# Redesigning a minibinder for a Bacillota SMP-30/Gluconolactonase/LRE-like protein

The target is an SMP-30/Gluconolactonase/LRE-like region domain-containing protein from a Bacillota bacterium.

Target sequence: MKYEKTFELDAGSRLVIALFSKSEPFMHISWANEANQYAIGIKVFNGQIYVSSSTNILRYSIDGTFIDNFVTGLTSQCYFITFDDAGNLWGVDEAGKIHRFNSSGAIARTYEGLLSATNNWGLALDQTYIYVSDITTNKIKKYKQADGVFVADIGTAEGIAFNTVTQLVFGPDGNLYAADTMNGRMVVLSASLSVLRTFSVKDDGEANSWPIALAFGPDDCLYVHDRINDCIKKIGPDEDIIQKIPTSSMFVNGLAFDDFGNLYVTDNSMNPLIHAYYWDRGIDR

Starting binder: MTEEEREKRIQELADELYELMKEEGYDPEFLRQLVEANTPNLPDKLKADIEHLKRGGVYPGRKAK

All structures and binding effects here are computed estimates that only experiments could confirm.

1. The first design changed the binder's glycine 57 to lysine, at a loop position that only brushed the target's Tyr38. The binder was predicted to end up binding far worse, so the starting design remained the running best. No reliable bound structure emerged. Glycine allows backbone bends that other residues resist, and this loop may depend on that freedom.

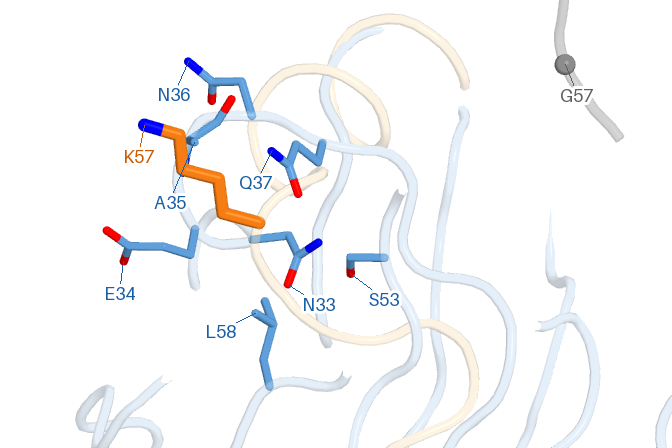
Glycine 57 to lysine, overlaid on the earlier design's pose near target Asn33 through Gln37, with the old side chain in gray, the new one in orange and target residues in blue. These views use one predicted model apiece and draw its polar contacts as dashes; the description keeps to bonds found in a majority of the models.

2. Next came arginine 55 to lysine, in the binder's third helix. The arginine hydrogen-bonded to the target's Tyr38 and to the backbone of Ser269. The change left predicted affinity essentially unaltered and was not kept. Lysine bonded to the target's Met270 backbone instead, while the binder's Val58 lost touch with the target's Ile40. Either long, positive side chain could apparently find a partner here.

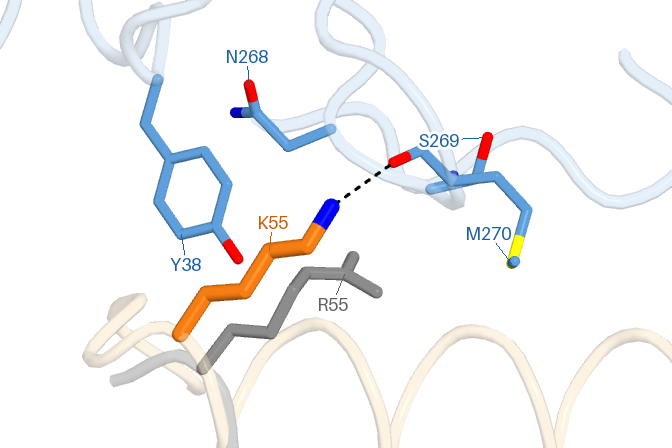
Arginine 55 to lysine, with target Tyr38, Asn268, Ser269 and Met270.

3. This design swapped threonine 39 to isoleucine, in a binder loop that grazed the target's Ile228 and Asn229. For this variant, we'd expect stronger binding, and it became the running best. Isoleucine made only light contact, now extending to target Asp230. Elsewhere, binder Lys45 gained a hydrogen bond to the target's Arg227 backbone and leaned against Ile228, and the binder's Val58 backbone bonded to target Tyr38. Binder Asn41 and Arg55 lost their bonds to target Asp230 and Tyr38, respectively, and Val58 left target Ile40. A modest, nonpolar side chain may have helped the binder settle differently.

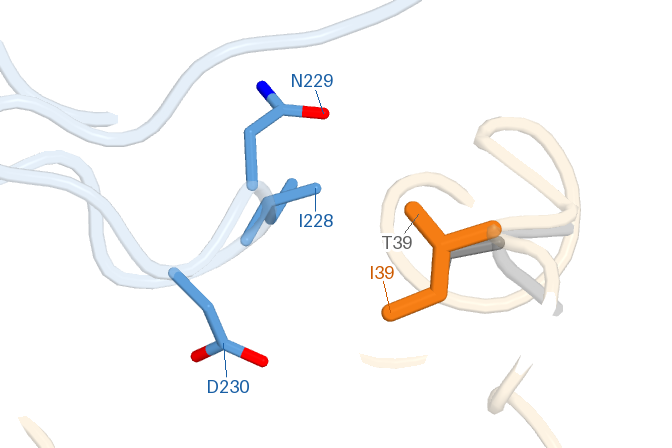
Threonine 39 to isoleucine, with target Ile228, Asn229 and Asp230.

4. The binder's proline 60 was changed to valine. The proline sat in the final loop, nestled against the target's Trp121, Thr166 and Ile212. The predictions suggested that valine would render the binder far less potent than the running best, which stayed in place. The variant had no dependable binding position. Valine is similar in size and also nonpolar, so proline's ring shape and restraint on the backbone probably mattered.

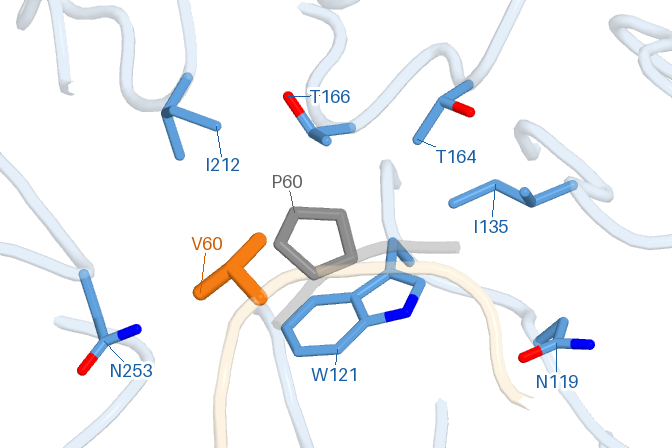
Proline 60 to valine, with target residues including Trp121, Thr166 and Ile212.

5. In the binder's third helix, histidine 52 went to tyrosine. The histidine hydrogen-bonded to the target's Tyr38 and rested against both that residue and Phe251. The tyrosine form was predicted to grip the target far less tightly and was set aside. It could not be placed on the target with confidence. Tyrosine is longer and lacks histidine's ring nitrogens, so it may have overfilled the site while giving up the bond.

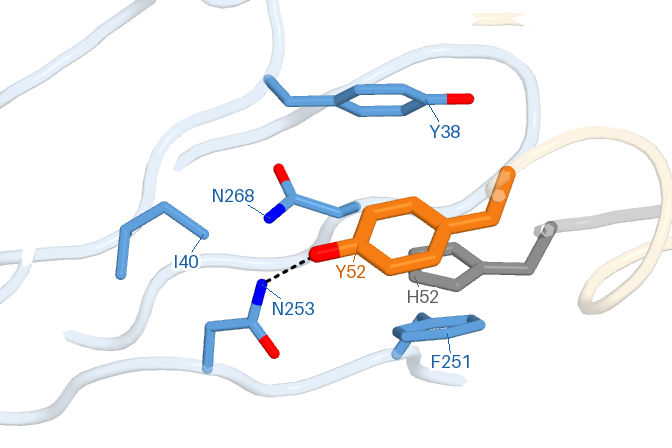
Histidine 52 to tyrosine, with target Tyr38, Ile40, Phe251, Asn253 and Asn268.

6. Another design changed glutamate 29 to isoleucine in the binder's second helix, where the glutamate lay against the target's Met182. In the predictions, the binder ended up binding far worse, and the running best stood. No trustworthy complex was obtained. A nonpolar residue would seem a natural neighbour for methionine, so the contacts don't explain this result.

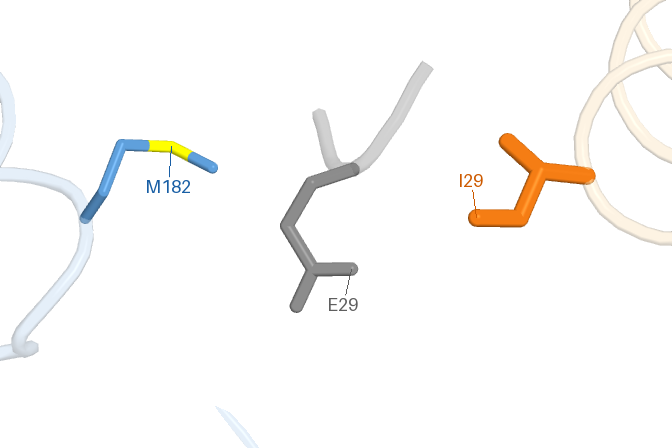
Glutamate 29 to isoleucine, overlaid on the earlier design's pose, with target Met182.

7. The next substitution was tyrosine 59 to arginine, in the binder's final loop. The tyrosine pressed against the target's Trp210 and Phe251, and its backbone hydrogen-bonded to Asn119. The change sharply decreased computed affinity and was dropped. Where the variant would sit was uncertain. The likely cost was losing an aromatic ring that suited the target's own rings.

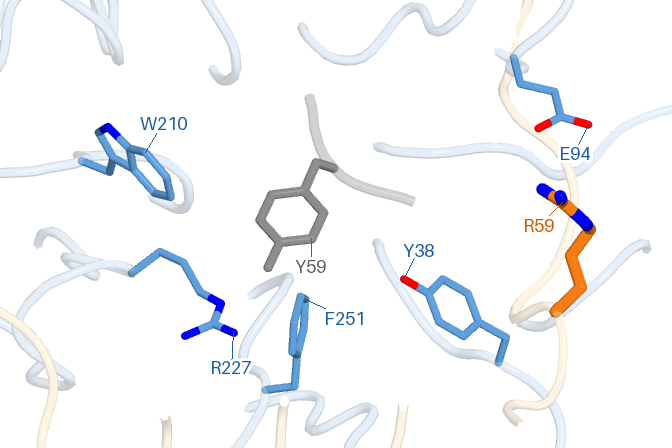
Tyrosine 59 to arginine, overlaid on the earlier design's pose, with target residues including Trp210, Arg227 and Phe251.

8. Back in the binder's second helix, glutamine 33 went to alanine. The glutamine hydrogen-bonded to the target's Trp210 and Met182 backbone, its own backbone bonded to Asn208, and it fitted closely against these same residues. We'd expect this variant to bind far more weakly than the running best, so glutamine stayed. The prediction gave no convincing bound arrangement. Alanine has neither the reach nor the amide group that probably anchored this helix.

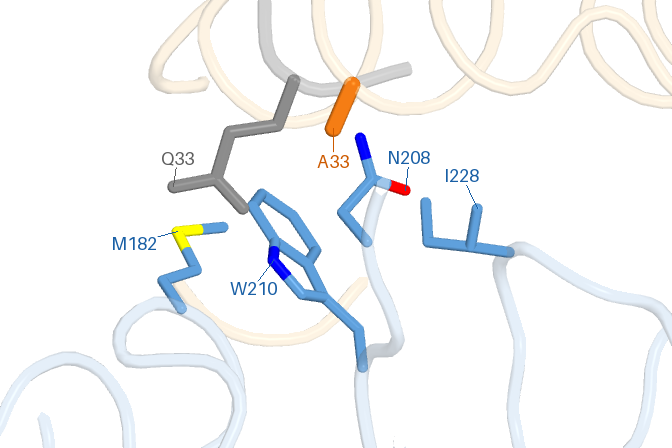
Glutamine 33 to alanine, with target Met182, Asn208, Trp210 and Ile228.

9. This design changed the binder's tyrosine 59 to isoleucine, replacing the ring that lay against the target's Trp210 and Phe251. By prediction, isoleucine would make the binder much less potent than the running best, and it was not adopted. Its placement on the target was unresolved. Together with the arginine result, this suggested that neither length nor nonpolar character could stand in for tyrosine's flat ring.

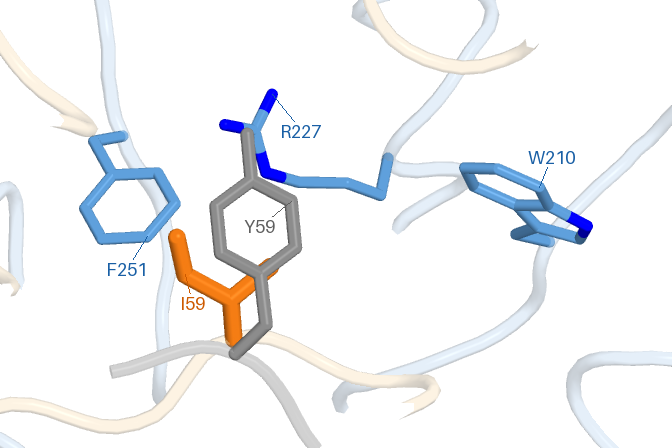
Tyrosine 59 to isoleucine, with target Trp210, Arg227 and Phe251.

10. The binder's histidine 52 was changed to glycine, removing the side chain that bonded to the target's Tyr38 and touched Phe251. This form gripped the target less tightly in the predictions, so histidine stayed. Glycine barely reached target Phe251, Asn268 and Ser269, although binder Asp49 came to rest on Phe251. The penalty was milder than with tyrosine, suggesting that the site tolerated a gap better than a larger ring.

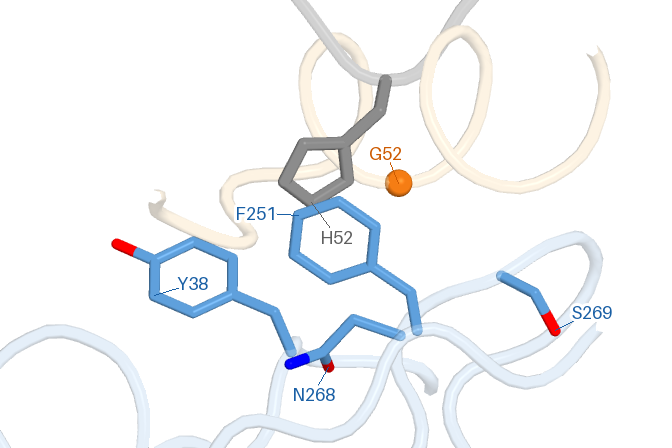
Histidine 52 to glycine, with target Tyr38, Phe251, Asn268 and Ser269.

11. Next was leucine 34 to isoleucine, in the binder's second helix, where the leucine leaned on the target's Trp210. The binder was predicted to bind far worse, leaving the running best unchanged. No credible complex appeared. These residues have the same atoms, but isoleucine branches closer to the backbone, which may have spoiled the fit within the helix or against the tryptophan.

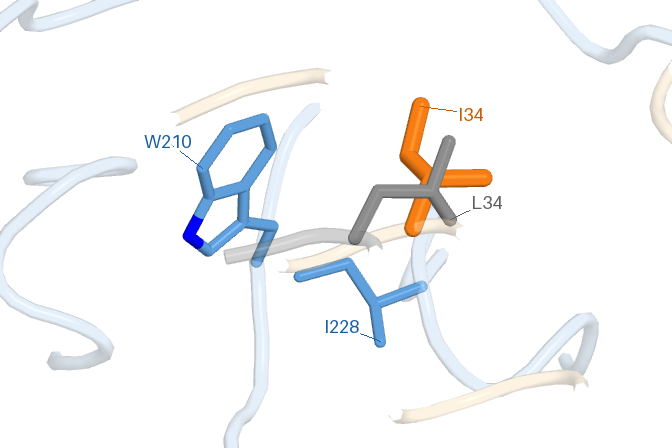
Leucine 34 to isoleucine, with target Trp210 and Ile228.

12. This design changed the binder's isoleucine 39 to tryptophan. The isoleucine skimmed the target's Ile228, Asn229 and Asp230. The change greatly lowered predicted affinity, and isoleucine was retained. The variant lacked a well-defined position on the target. Since threonine and isoleucine were both accommodated, tryptophan was probably too bulky for this loop.

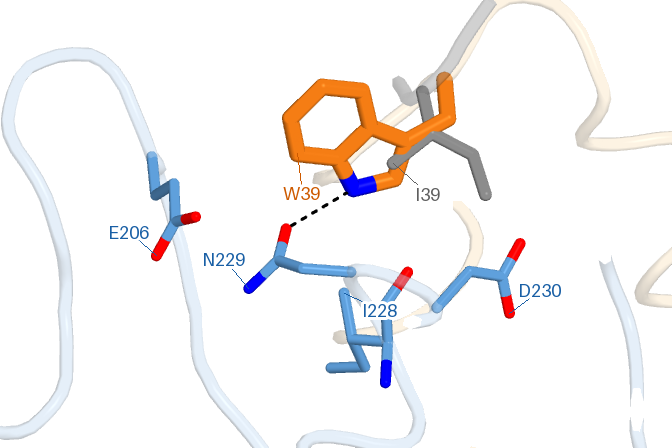
Isoleucine 39 to tryptophan, with target Glu206, Ile228, Asn229 and Asp230.

13. The binder's leucine 34 then went to phenylalanine, at its contact with the target's Trp210. For this variant, expected binding was far weaker than the running best's, and it was discarded. The bound structure could not be trusted. Aromatic rings often pair well with tryptophan, but this result and the isoleucine one pointed to a space fitted closely to leucine's shape.

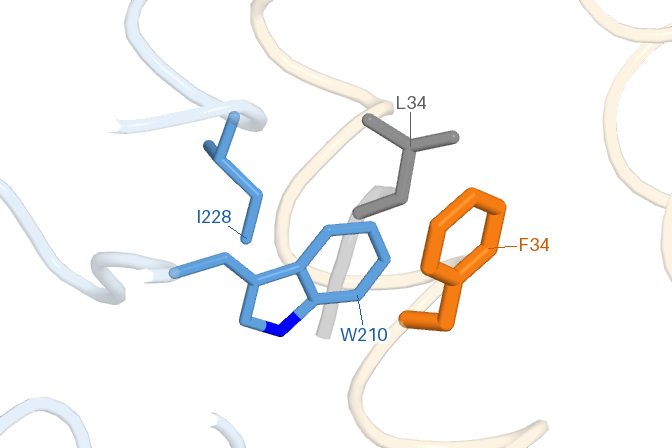
Leucine 34 to phenylalanine, overlaid on the earlier design's pose, with target Trp210 and Ile228.

14. In the binder's final loop, glycine 61 was changed to leucine. The glycine made glancing contact with the target's Asn119, Ile135 and Thr164. Leucine was predicted to leave the binder far less potent than the running best and was not carried forward. No binding mode could be assigned with confidence. The added side chain may have crowded the target or forced the loop out of shape.

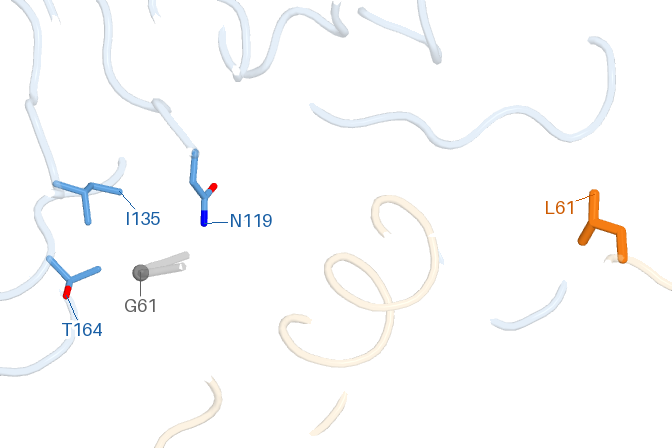
Glycine 61 to leucine, overlaid on the earlier design's pose, with target Asn119, Ile135 and Thr164.

15. Another design changed the binder's leucine 34 to alanine, shortening the side chain that met the target's Trp210. The alanine form had a far weaker modelled grip, so leucine stayed. Alanine lost the tryptophan contact and only grazed target Ile228, while binder Phe30 came away from target Thr164. With smaller, larger and differently branched replacements all faring badly, both leucine's volume and its shape seemed to matter.

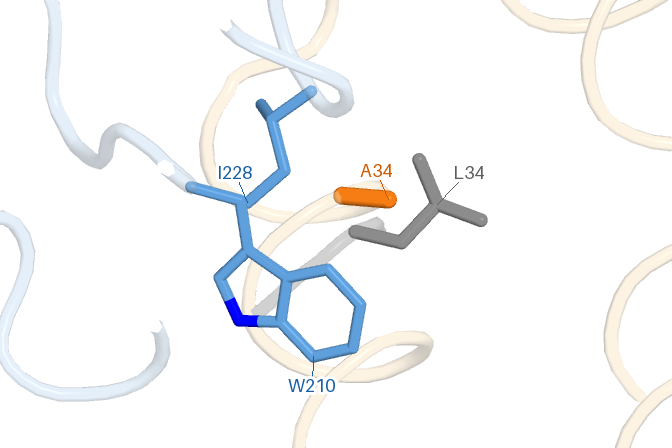
Leucine 34 to alanine, with target Trp210 and Ile228.

16. In the binder's second helix, phenylalanine 30 went to tyrosine. The phenylalanine sat against the target's Thr164, Met182 and Trp210. The binder was predicted to end up binding better, and this design became the running best. Tyrosine kept the Trp210 contact but traded the others for the target's Arg227 and Ile228. Binder Lys45 drew closer to target Asp230, and binder Pro60 gained packing against Trp210 as binder Gln33 lost it. The hydroxyl made no identified hydrogen bond, so the gain may have come from rearranged packing around the tryptophan.

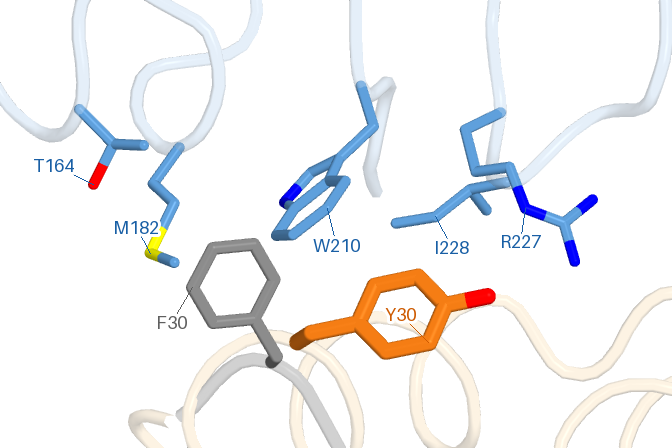
Phenylalanine 30 to tyrosine, with target Thr164, Met182, Trp210, Arg227 and Ile228.

17. This design changed the binder's proline 60 to tryptophan. The proline was now tucked against the target's Trp121, Thr166, Trp210 and Ile212. The change steeply reduced predicted affinity and was not kept. Tryptophan still met target Trp121 and Ile212, but exchanged the other contacts for Arg227 and Phe251. Binder His52 and Val58 lost their hydrogen bonds to target Tyr38, though the binder's Arg55 backbone gained one, and binder Gln33 lost its bond to target Met182. As with valine, losing proline's compact, rigid ring probably hurt, and the extra bulk may have displaced the neighbours.

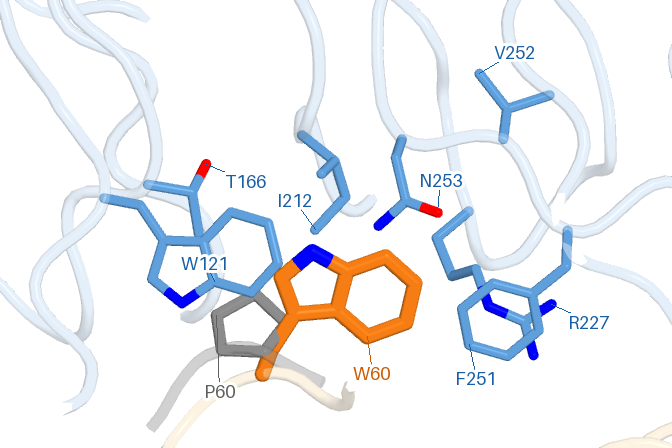
Proline 60 to tryptophan, with target residues including Trp121, Thr166, Ile212, Arg227 and Phe251.

The best design overall was design 16, which combined threonine 39 to isoleucine with phenylalanine 30 to tyrosine. It was predicted to bind far better than the starting design, with a confidently modelled interface.

Final binder: MTEEEREKRIQELADELYELMKEEGYDPEYLRQLVEANIPNLPDKLKADIEHLKRGGVYPGRKAK

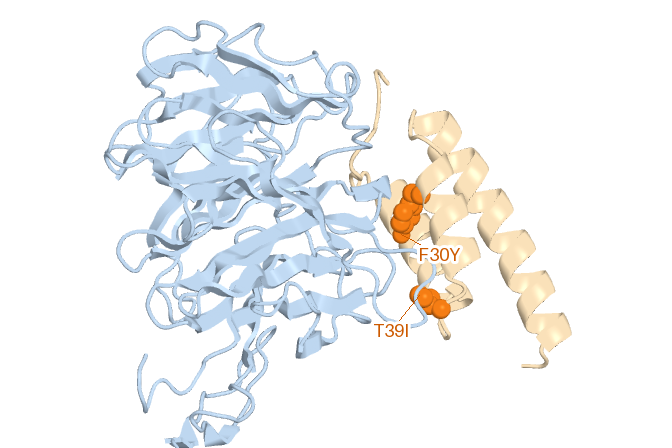
The whole final complex, with the target in pale blue, the binder in pale orange and the side chains that differ from the start as orange spheres.

For this target, the predictions favored a close fit around its Trp210. The binder's second helix supplied this with tyrosine at 30, leucine at 34 and a hydrogen-bonding glutamine at 33. Glutamate was also preferred to isoleucine at 29, beside target Met182.

In the binder's third helix, they favored histidine at 52, bonded to target Tyr38 and resting on Phe251, and accepted either arginine or lysine at 55. Binder Lys45 and Asp49 formed salt bridges with target Asp230 and Arg227, respectively, though neither position was varied.

In the binder's loops, they favored a medium-sized nonpolar residue at 39, tyrosine at 59 against target Phe251, proline at 60 against target Trp121 and Ile212, and glycine at 57 and 61. The changes they argued against were larger rings at binder positions 34, 39, 52 and 60, trimming 33, 34 or 52, and replacing the final loop's glycines, tyrosine or proline. Even similar-sized swaps at 34 and 60 were predicted to be costly, so shape appeared to matter as much as chemistry.